# Nanobody design against UPF0434 protein F2645_08485

The target is UPF0434 protein F2645_08485 from an Actinomycetes bacterium, and the sequence used may be one domain of it.

Target sequence: MNIDPALLTILACPEDKGPLWFVESENLLFNPRLQRLYPVIDGIPVMLIQESSAVTDTEAQRLQGIITSQGLNPTF

Starting binder, a 118-residue nanobody (VHH): QVKLEESGGGLVQAGGSLRLSCAASGRTSSIDITGWFRQTPGKERELVAAIYLEDGYTHYADSVKGRFTISRDNAKSTVYLQMNSLKPEDTAVYYCAAVPLSESKIYWGPGTQVTVSS

Predicted structure:
Amino acid sequence: MNIDPALLTILACPEDKGPLWFVESENLLFNPRLQRLYPVIDGIPVMLIQESSAVTDTEAQRLQGIITSQGLNPTF
Amino acid sequence: QVKLEESGGGLVQAGGSLRLSCAASGRTSSIDITGWFRQTPGKERELVAAIYLEDGYTHYADSVKGRFTISRDNAKSTVYLQMNSLKPEDTAVYYCAAVPLSESKIYWGPGTQVTVSS
């Protein structure tokens, strides 16, 4: 399910307040600065620090590769 | 349930100013983010400004940065958009938006027209 595009433009990381990248194929919002991801479940972003996950450097590089190859833009 | 009502729109000459207000009623304590979007015919709504109500963090679209200021009055459950140095390209319907993150939904006001003449 897709996030409402308008909702996507207003979202910031709850921890550092910086932009996030929506990786639609993975159903997640990614913070590359803190290497954290926030799940998107049925089009609903779970914007809670306690529900976020840290990722390994390898996974962060993989996600950054998707962002770069697909030309994904940040939420802002 | 959250209800939003905008006011303050109208016709203004380029270089002028307007102040929009958005009054929220209902379950206003659940709102985490309030903001303003705008829309011209045939285009999608675009974010203009947002404010995070807990800590006062603000964010602006590049096209309005330095000219528009979003602010809040939590005692009145009201959010404002001060629009200065208005340009004809700012002409749009401006919508107040409220986001309770627990619902992952945007509540919208009915919109107010802002028209900037050259």
């Amino acid at each position: 399910m897709n996030i409402d595009p308008a909702l996507l433009t207003i979202l910031a990381c709850p921890e550092d307040k910086g932009p996030l990248w929506f990786v639609e194929s993975e159903n997640l919002l990614f913070n590359p600065r803190l290497q954290r991801l926030y799940p998107v479940i049925d089009g609903i972003p779970v914007m809670l620090i306690q529900e976020s996950s840290a990722v390994t450097d390898t996974e962060a590089q993989r996600l950054q590769g998707i962002i770069t190859s697909q030309g994904l833009n940040p939420t802002f | 349930q959250v209800k939003l009502e905008e006011s303050g729109g109208g016709l203004v000459q380029a270089g002028g100013s307007l102040r929009l207000s958005c009054a929220a009623s209902g379950r206003t304590s659940s709102i985490d983010i309030t903001g303003w979007f705008r829309q011209t015919p045939g285009k999608e709504r675009e974010l203009v400004a947002a404010i995070y109500l807990e800590d006062g963090y603000t964010h602006y679209a590049d096209s309005v940065k330095g000219r528009f200021t979003i602010s809040r009055d939590n005692a009145k459950s009201t959010v404002y958009l001060q629009m200065n140095s208005l340009k004809p390209e700012d002409t749009a319907v401006y919508y107040c938006a409220a986001v309770p993150l627990s619902e992952s939904k945007i509540y919208w006001g009915p919109g107010t027209q802002v028209t900037v003449s050259s």

The site comprises the target's helical residues A6, L7, T9 and I10 and loop residues D4, L11, A12, K17, G43, I44, P45, M47 and F76. Numbering is sequential along each chain and follows no antibody scheme. All structures and binding outcomes here are computed predictions, and none comes from an assay.

Every mutation is in the binder. Each variant is made from and compared with the current lead, initially the starting nanobody.

## CDR2 and the target's K17

The first variant changes Y to E at position 52, where the tyrosine hydrogen-bonds to the backbone of target I10 and A12 and rests against A12. The binder with this mutation is predicted to match the current lead. E52 forms a salt bridge with target K17, which may offset the lost contacts.

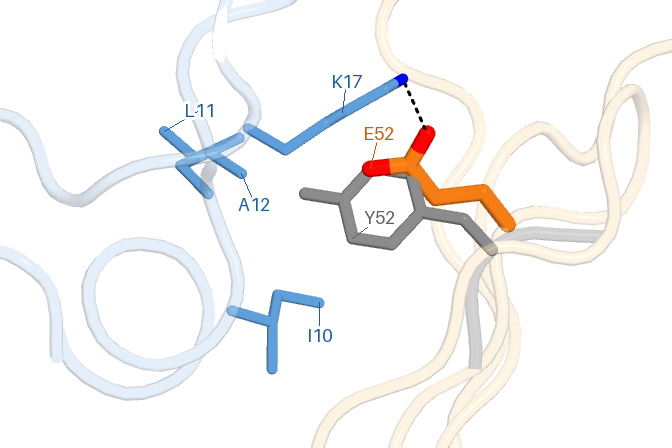
Y to E at position 52 beside target I10, L11, A12 and K17, with the old side chain gray, the new one orange and target residues blue. Each close-up shows one of several predicted models, with close polar atoms joined by dashes; the discussion ignores those that don't recur across predictions.

Y to E at position 57 replaces a ring that lies against target K17 and hydrogen-bonds to its backbone. For predicted binding, this is a non-event. E57 finds no stable partner, while binder F37 picks up target I10. The tyrosine's contacts appear dispensable here.

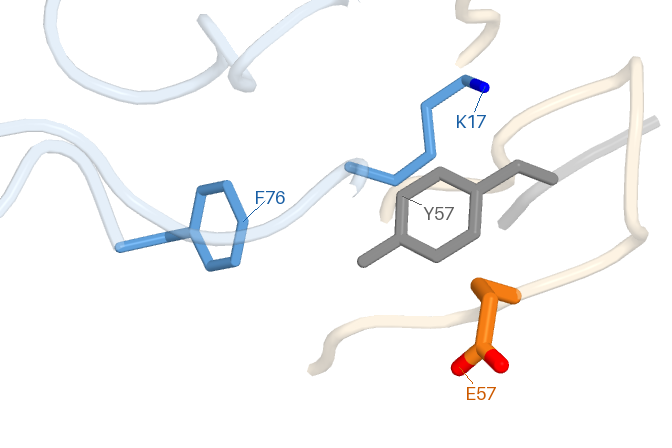
Y to E at position 57, with target K17 and F76.

D to P at position 55 comes with Y to Q at position 57. Both old residues engage target K17, D55 through a salt bridge. Predicted affinity stays flat. P55 has no lasting contact, and Q57 only grazes target K17 and F76. Binder F37 and Y52 gain target I10 and F76 respectively, and binder S104 trades packing on target I44 for a hydrogen bond to the P45 backbone. Binder Y52 loses its bond to target A12, and binder V99 leaves target L7. These shifts may cancel out.

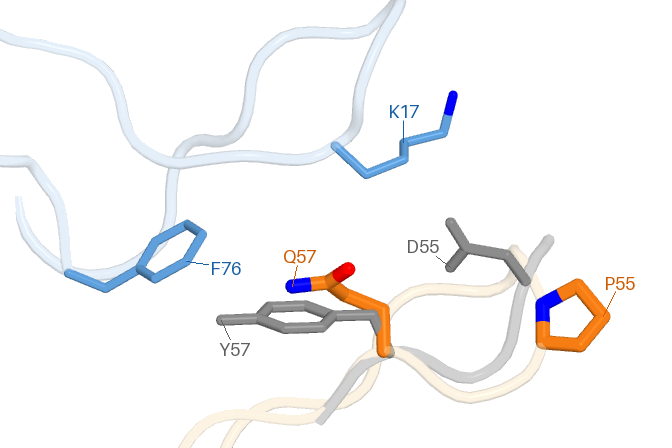
D to P at position 55 and Y to Q at position 57 near target K17 and F76, with the old binder overlaid on the new pose.

Y to S at position 57 is paired with I to N at position 106, altering the ring on target K17 and a CDR3 side chain covering target A6 and L7. This binder is predicted to underperform the current lead, and no reliable bound structure emerges. Since position 57 tolerates other polar residues, the likelier cause is asparagine facing a nonpolar helix surface, though neither mutation is tested alone.

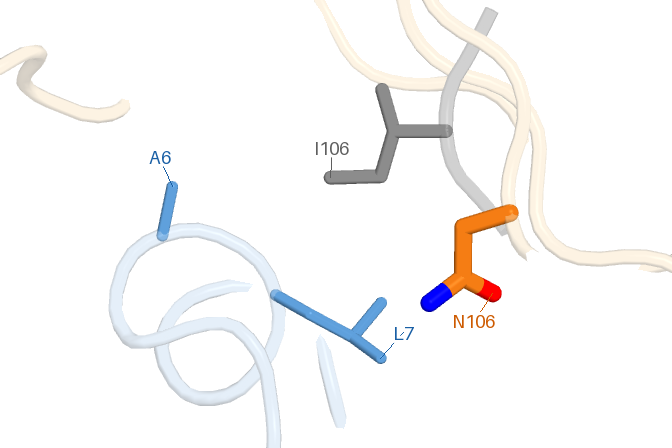
I to N at position 106, with target A6 and L7.

Y to M at position 52 removes the hydroxyl that reaches the backbone of target I10 and A12. Modelled binding is essentially unchanged. M52 lies against target K17, binder F37 gains target I10, and binder S104 hydrogen-bonds to the target P45 backbone, perhaps compensating. The starting nanobody remains the current lead.

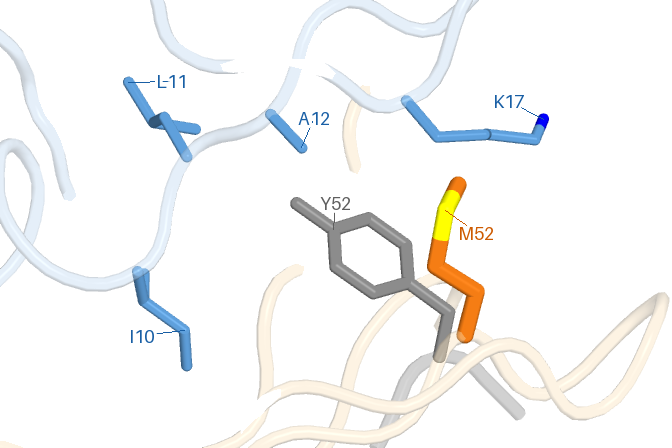
Y to M at position 52, with target I10, L11, A12 and K17.

## CDR3 along the target's helix and I44 loop

S to G at position 104 removes a side chain that rests on target I44. Predicted affinity goes up, and this variant becomes the current lead. G104 only brushes target L7, G43, I44 and P45, so added packing does not explain the gain. Glycine may ease a tight fit or allow a backbone turn that other residues resist.

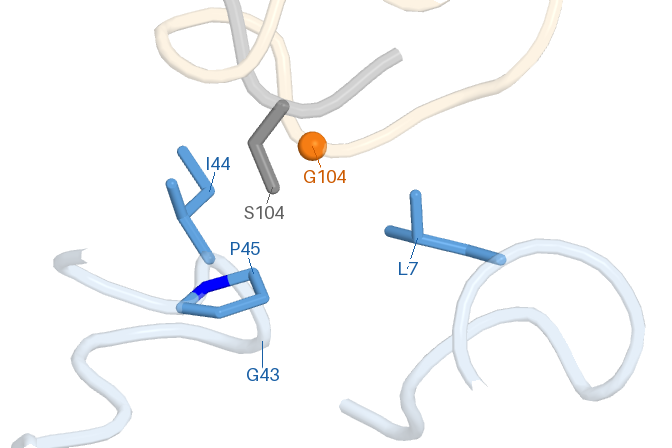
S to G at position 104, with target L7, G43, I44 and P45.

V to I at position 99 accompanies S to Y at position 102. The valine sits on target L7 and I10, and the serine skims target I44. The resulting binder is expected to fall short of the current lead. Both larger residues keep the same partners. Crowding is possible, but the contacts do not explain the drop.

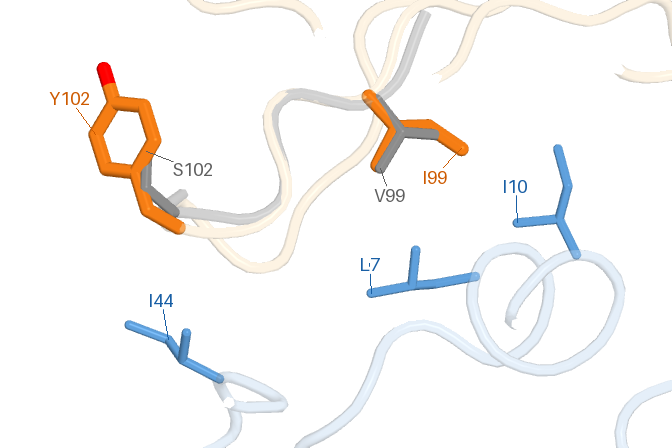
V to I at position 99 and S to Y at position 102, with target L7, I10 and I44.

Y to F at position 52 is combined with G to S at position 104. The tyrosine bonds to the backbone of target I10 and A12, and the glycine lightly meets target L7 and G43 to P45. The pair is a loss for predicted binding. F52 contacts target A12 and K17 without hydrogen bonds, S104 packs against target P45 and bonds to its backbone, and binder F37 gains target I10. Undoing the favorable glycine could account for the result, leaving the hydroxyl's value uncertain.

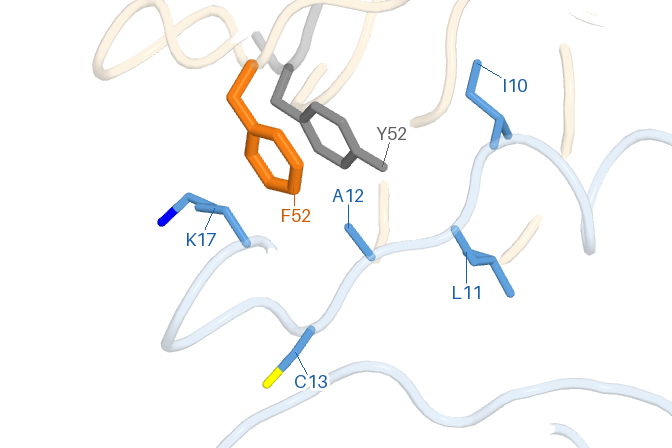
Y to F at position 52, with target I10, L11, A12, C13 and K17.

E to P at position 103 changes a residue in marginal contact with target I44. Predicted affinity goes down. P103 only skims target I44 and P45, and binder Y52 loses its hydrogen bond to target I10. Proline restricts the backbone, so it may force a CDR3 shape that seats the binder less well.

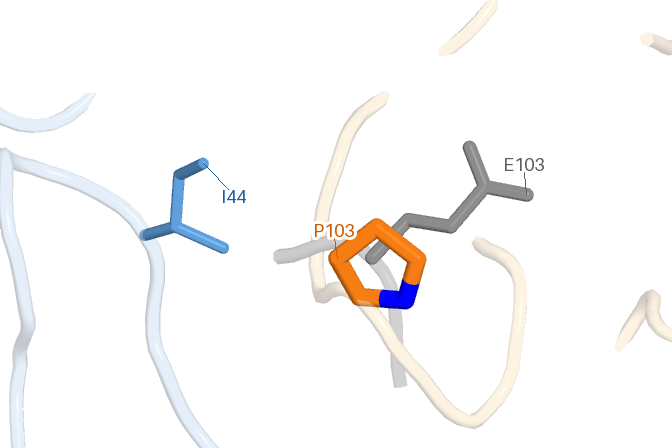
E to P at position 103 near target I44, with the old binder overlaid on the new pose.

L to Y at position 101 and I to F at position 106 put rings in place of aliphatic residues that contact target M47 and target A6 and L7, respectively. This binder is predicted to bind less well than the current lead, and its placement on the target is uncertain. One or both rings may be too bulky.

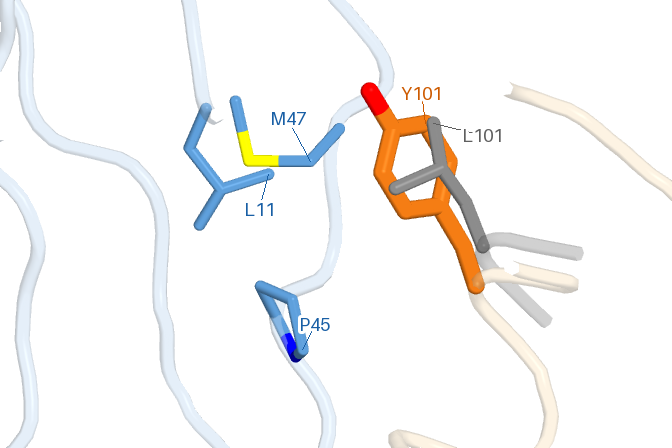
L to Y at position 101, with target L11, P45 and M47.

S to L at position 102, at the edge of target I44, is tried with I to M at position 106, over target A6 and L7. Together they make little difference to predicted binding. L102 stays peripheral, and M106 keeps both helix contacts. A flexible nonpolar chain seems able to stand in for isoleucine. The current lead still differs from the start only by G104.

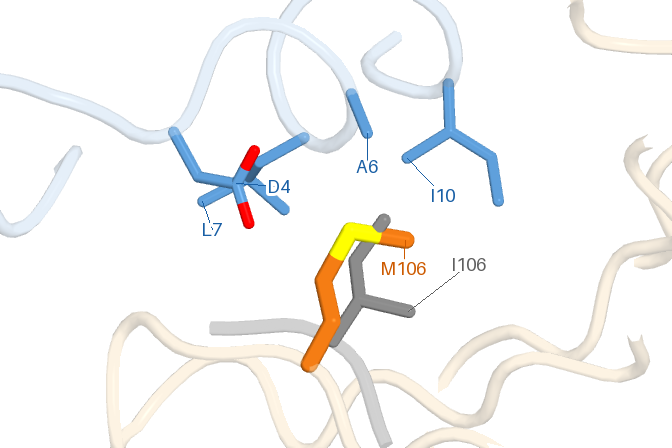
I to M at position 106, with target D4, A6, L7 and I10.

## CDR2 near the target's F76, and the CDR3 face

Y to F at position 57 comes with K to R at position 105. In the current lead, Y57 leans on target K17 without a hydrogen bond, and K105 grazes target L7. Predicted affinity rises, and both mutations are carried forward. F57 and R105 keep the same partners, so the contacts do not explain the gain. Shedding an unpaired hydroxyl might help, but neither mutation is isolated.

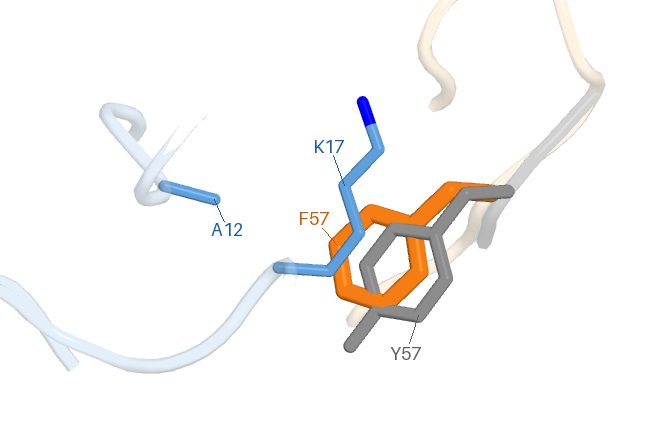
Y to F at position 57, with target A12 and K17.

F to Y at position 57, against target K17, is paired with V to A at position 99, against target L7 and I10. The binder with both is predicted to trail the current lead. Y57 hydrogen-bonds to the target K17 backbone, while A99 scarcely reaches the helix. Binder F37 gains target I10, and binder L47 loses target T9. Either mutation could be responsible, and the restored hydrogen bond is not enough to prevent the drop.

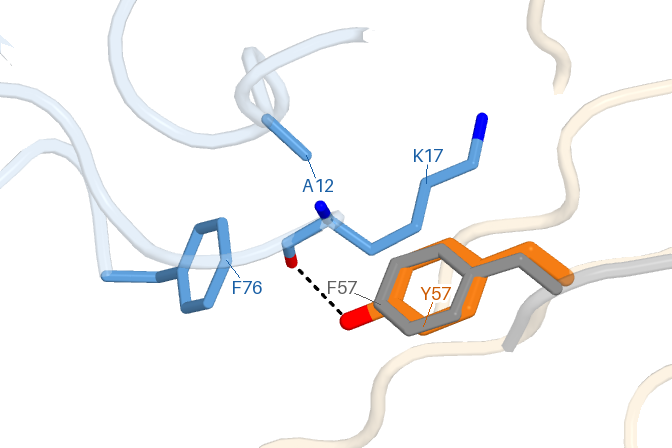
F to Y at position 57, with target A12, K17 and F76.

H to F at position 59 replaces a polar ring that contacts target F76. The effect on modelled binding is negligible. F59 reaches target I10 as well as F76, so an additional nonpolar contact does not by itself guarantee a predicted gain.

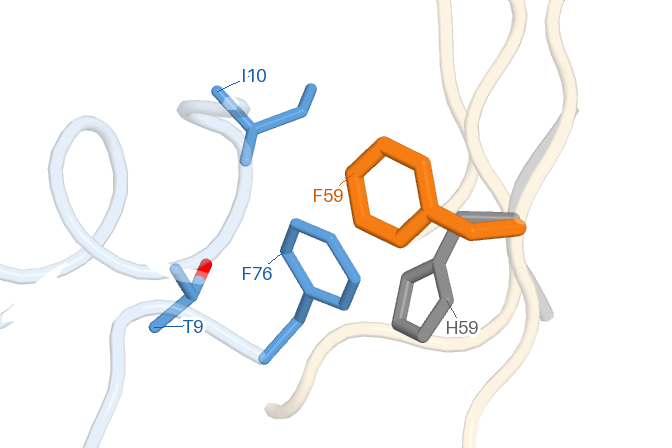
H to F at position 59, with target T9, I10 and F76.

E to L at position 103 and G to L at position 104 alter residues that lightly touch the target around I44. Predicted affinity falls sharply. L103 has no stable contact. L104 presses against target L7, I44 and P45, while binder L101 loses target M47. Given the earlier preference for glycine, L104 probably wedges CDR3 out of place, although L103 may contribute.

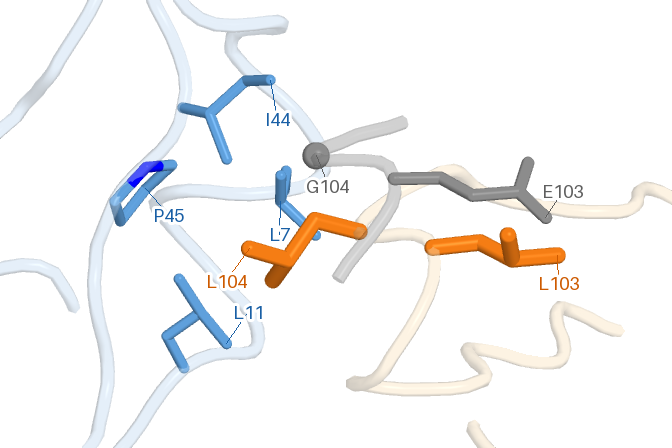
E to L at position 103 and G to L at position 104, with target L7, L11, I44 and P45.

Y to K at position 52 replaces the ring that meets target A12 and bonds to the I10 and A12 backbone. This binder is predicted to underperform the current lead. K52 holds no lasting contact, and binder L101 loses target M47. Glutamate and methionine each engaged target K17 from here, whereas lysine may be repelled by it and offers nothing in place of the tyrosine's contacts.

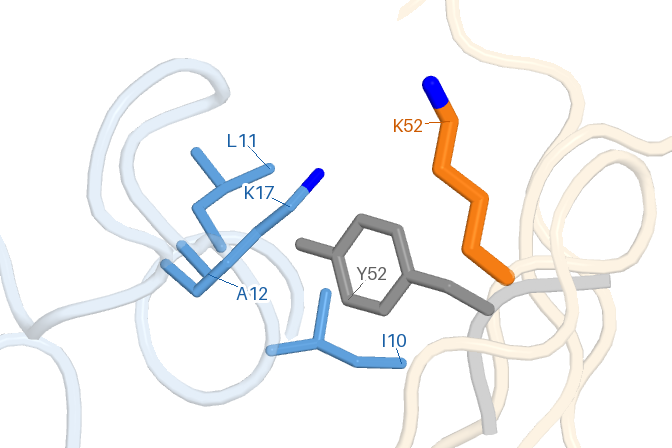
Y to K at position 52, with target I10, L11, A12 and K17.

H to I at position 59, next to target F76, is combined with V to A at position 99, on target L7 and I10. The pair is a large gain for predicted binding and becomes the current lead. I59 contacts target I10 and F76, binder F57 extends to target A12 and F76, and A99 only brushes the helix. Branched isoleucine may fit this nonpolar cluster better than either ring, and alanine may give it room to settle. A99 also appeared in a variant predicted to be weaker, which points toward I59, but the credit cannot be separated.

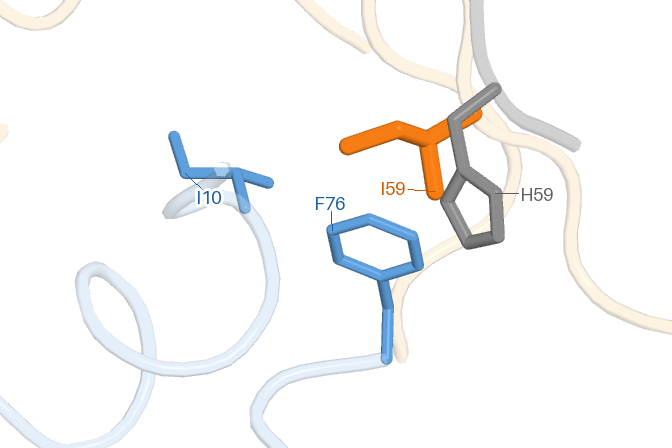
H to I at position 59, with target I10 and F76.

## CDR1 and CDR3 around the target's I10 and M47

I to V at position 33 and L to V at position 101 shorten side chains that contact target I10 and M47, respectively. Predicted affinity declines. V33 keeps target I10, and V101 meets target L11 as well as M47. The shorter chains may fill the space less completely, though the contacts alone do not show why.

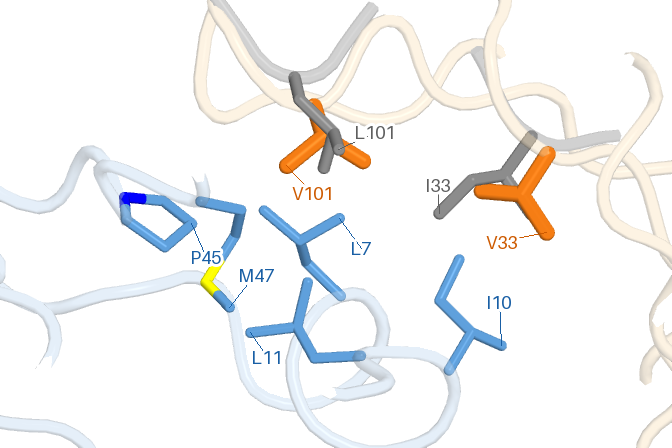
I to V at position 33 and L to V at position 101, with target L7, I10, L11, P45 and M47.

L to V at position 101, on target M47, is paired with G to S at position 104, beside target L7 and G43 to P45. This binder is predicted to fall far below the current lead. V101 contacts target L11 but loses M47, while S104 lies against target I44 and hydrogen-bonds to the G43 backbone. As with leucine, a side chain at 104 may displace the loop, and the shorter valine may compound this.

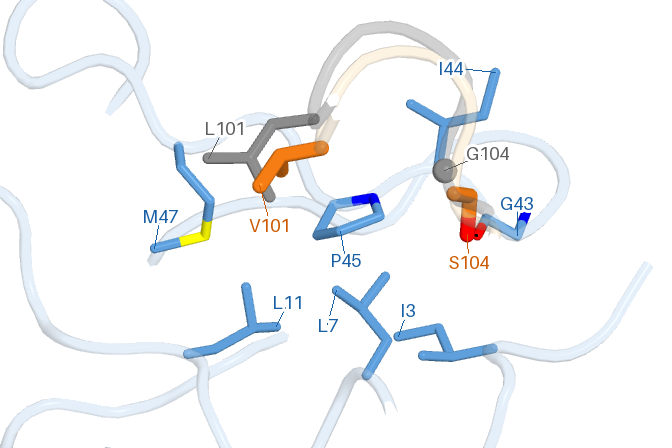
L to V at position 101 and G to S at position 104, with target L7, L11, G43, I44, P45 and M47.

## The whole interface

The best design overall carries Y to F at position 57, H to I at position 59, V to A at position 99, S to G at position 104 and K to R at position 105. It is predicted to bind far better than the start, and its interface is modelled with confidence.

Final sequence: QVKLEESGGGLVQAGGSLRLSCAASGRTSSIDITGWFRQTPGKERELVAAIYLEDGFTIYADSVKGRFTISRDNAKSTVYLQMNSLKPEDTAVYYCAAAPLSEGRIYWGPGTQVTVSS

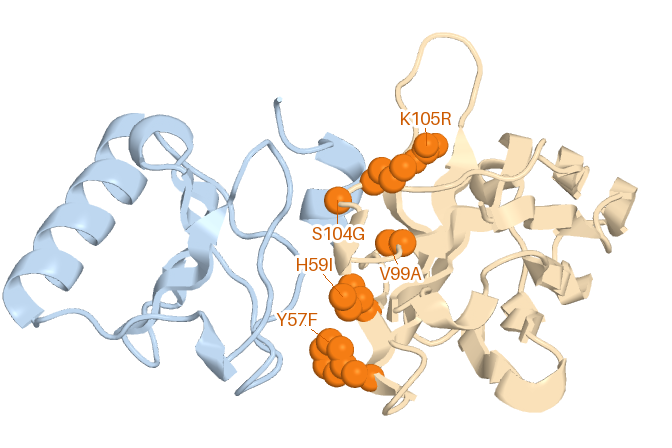
The final complex, with the target pale blue, the binder pale orange and side chains that differ from the start as orange spheres.

The predictions favor nonpolar cover for the target's helix. Binder I33, L47, A50 and I59 surround target I10, binder F37, I106 and W108 cover target A6, and I106 also meets target L7. Isoleucine or methionine suits position 106, and leucine at 101 reaches target M47.

In CDR2, they favor F57 and I59 packed around target F76, in a design that also carries A99 and R105. Binder Y52 bonds to the target backbone and D55 pairs with target K17, although early variants give up these contacts with little predicted cost.

In CDR3, they favor glycine at 104, even over residues that make more contact. They argue against lysine at 52 and proline at 103. Less certainly, because these mutations came in pairs, they also disfavor asparagine at 106, aromatic rings at 101 and 106, and shortening L101.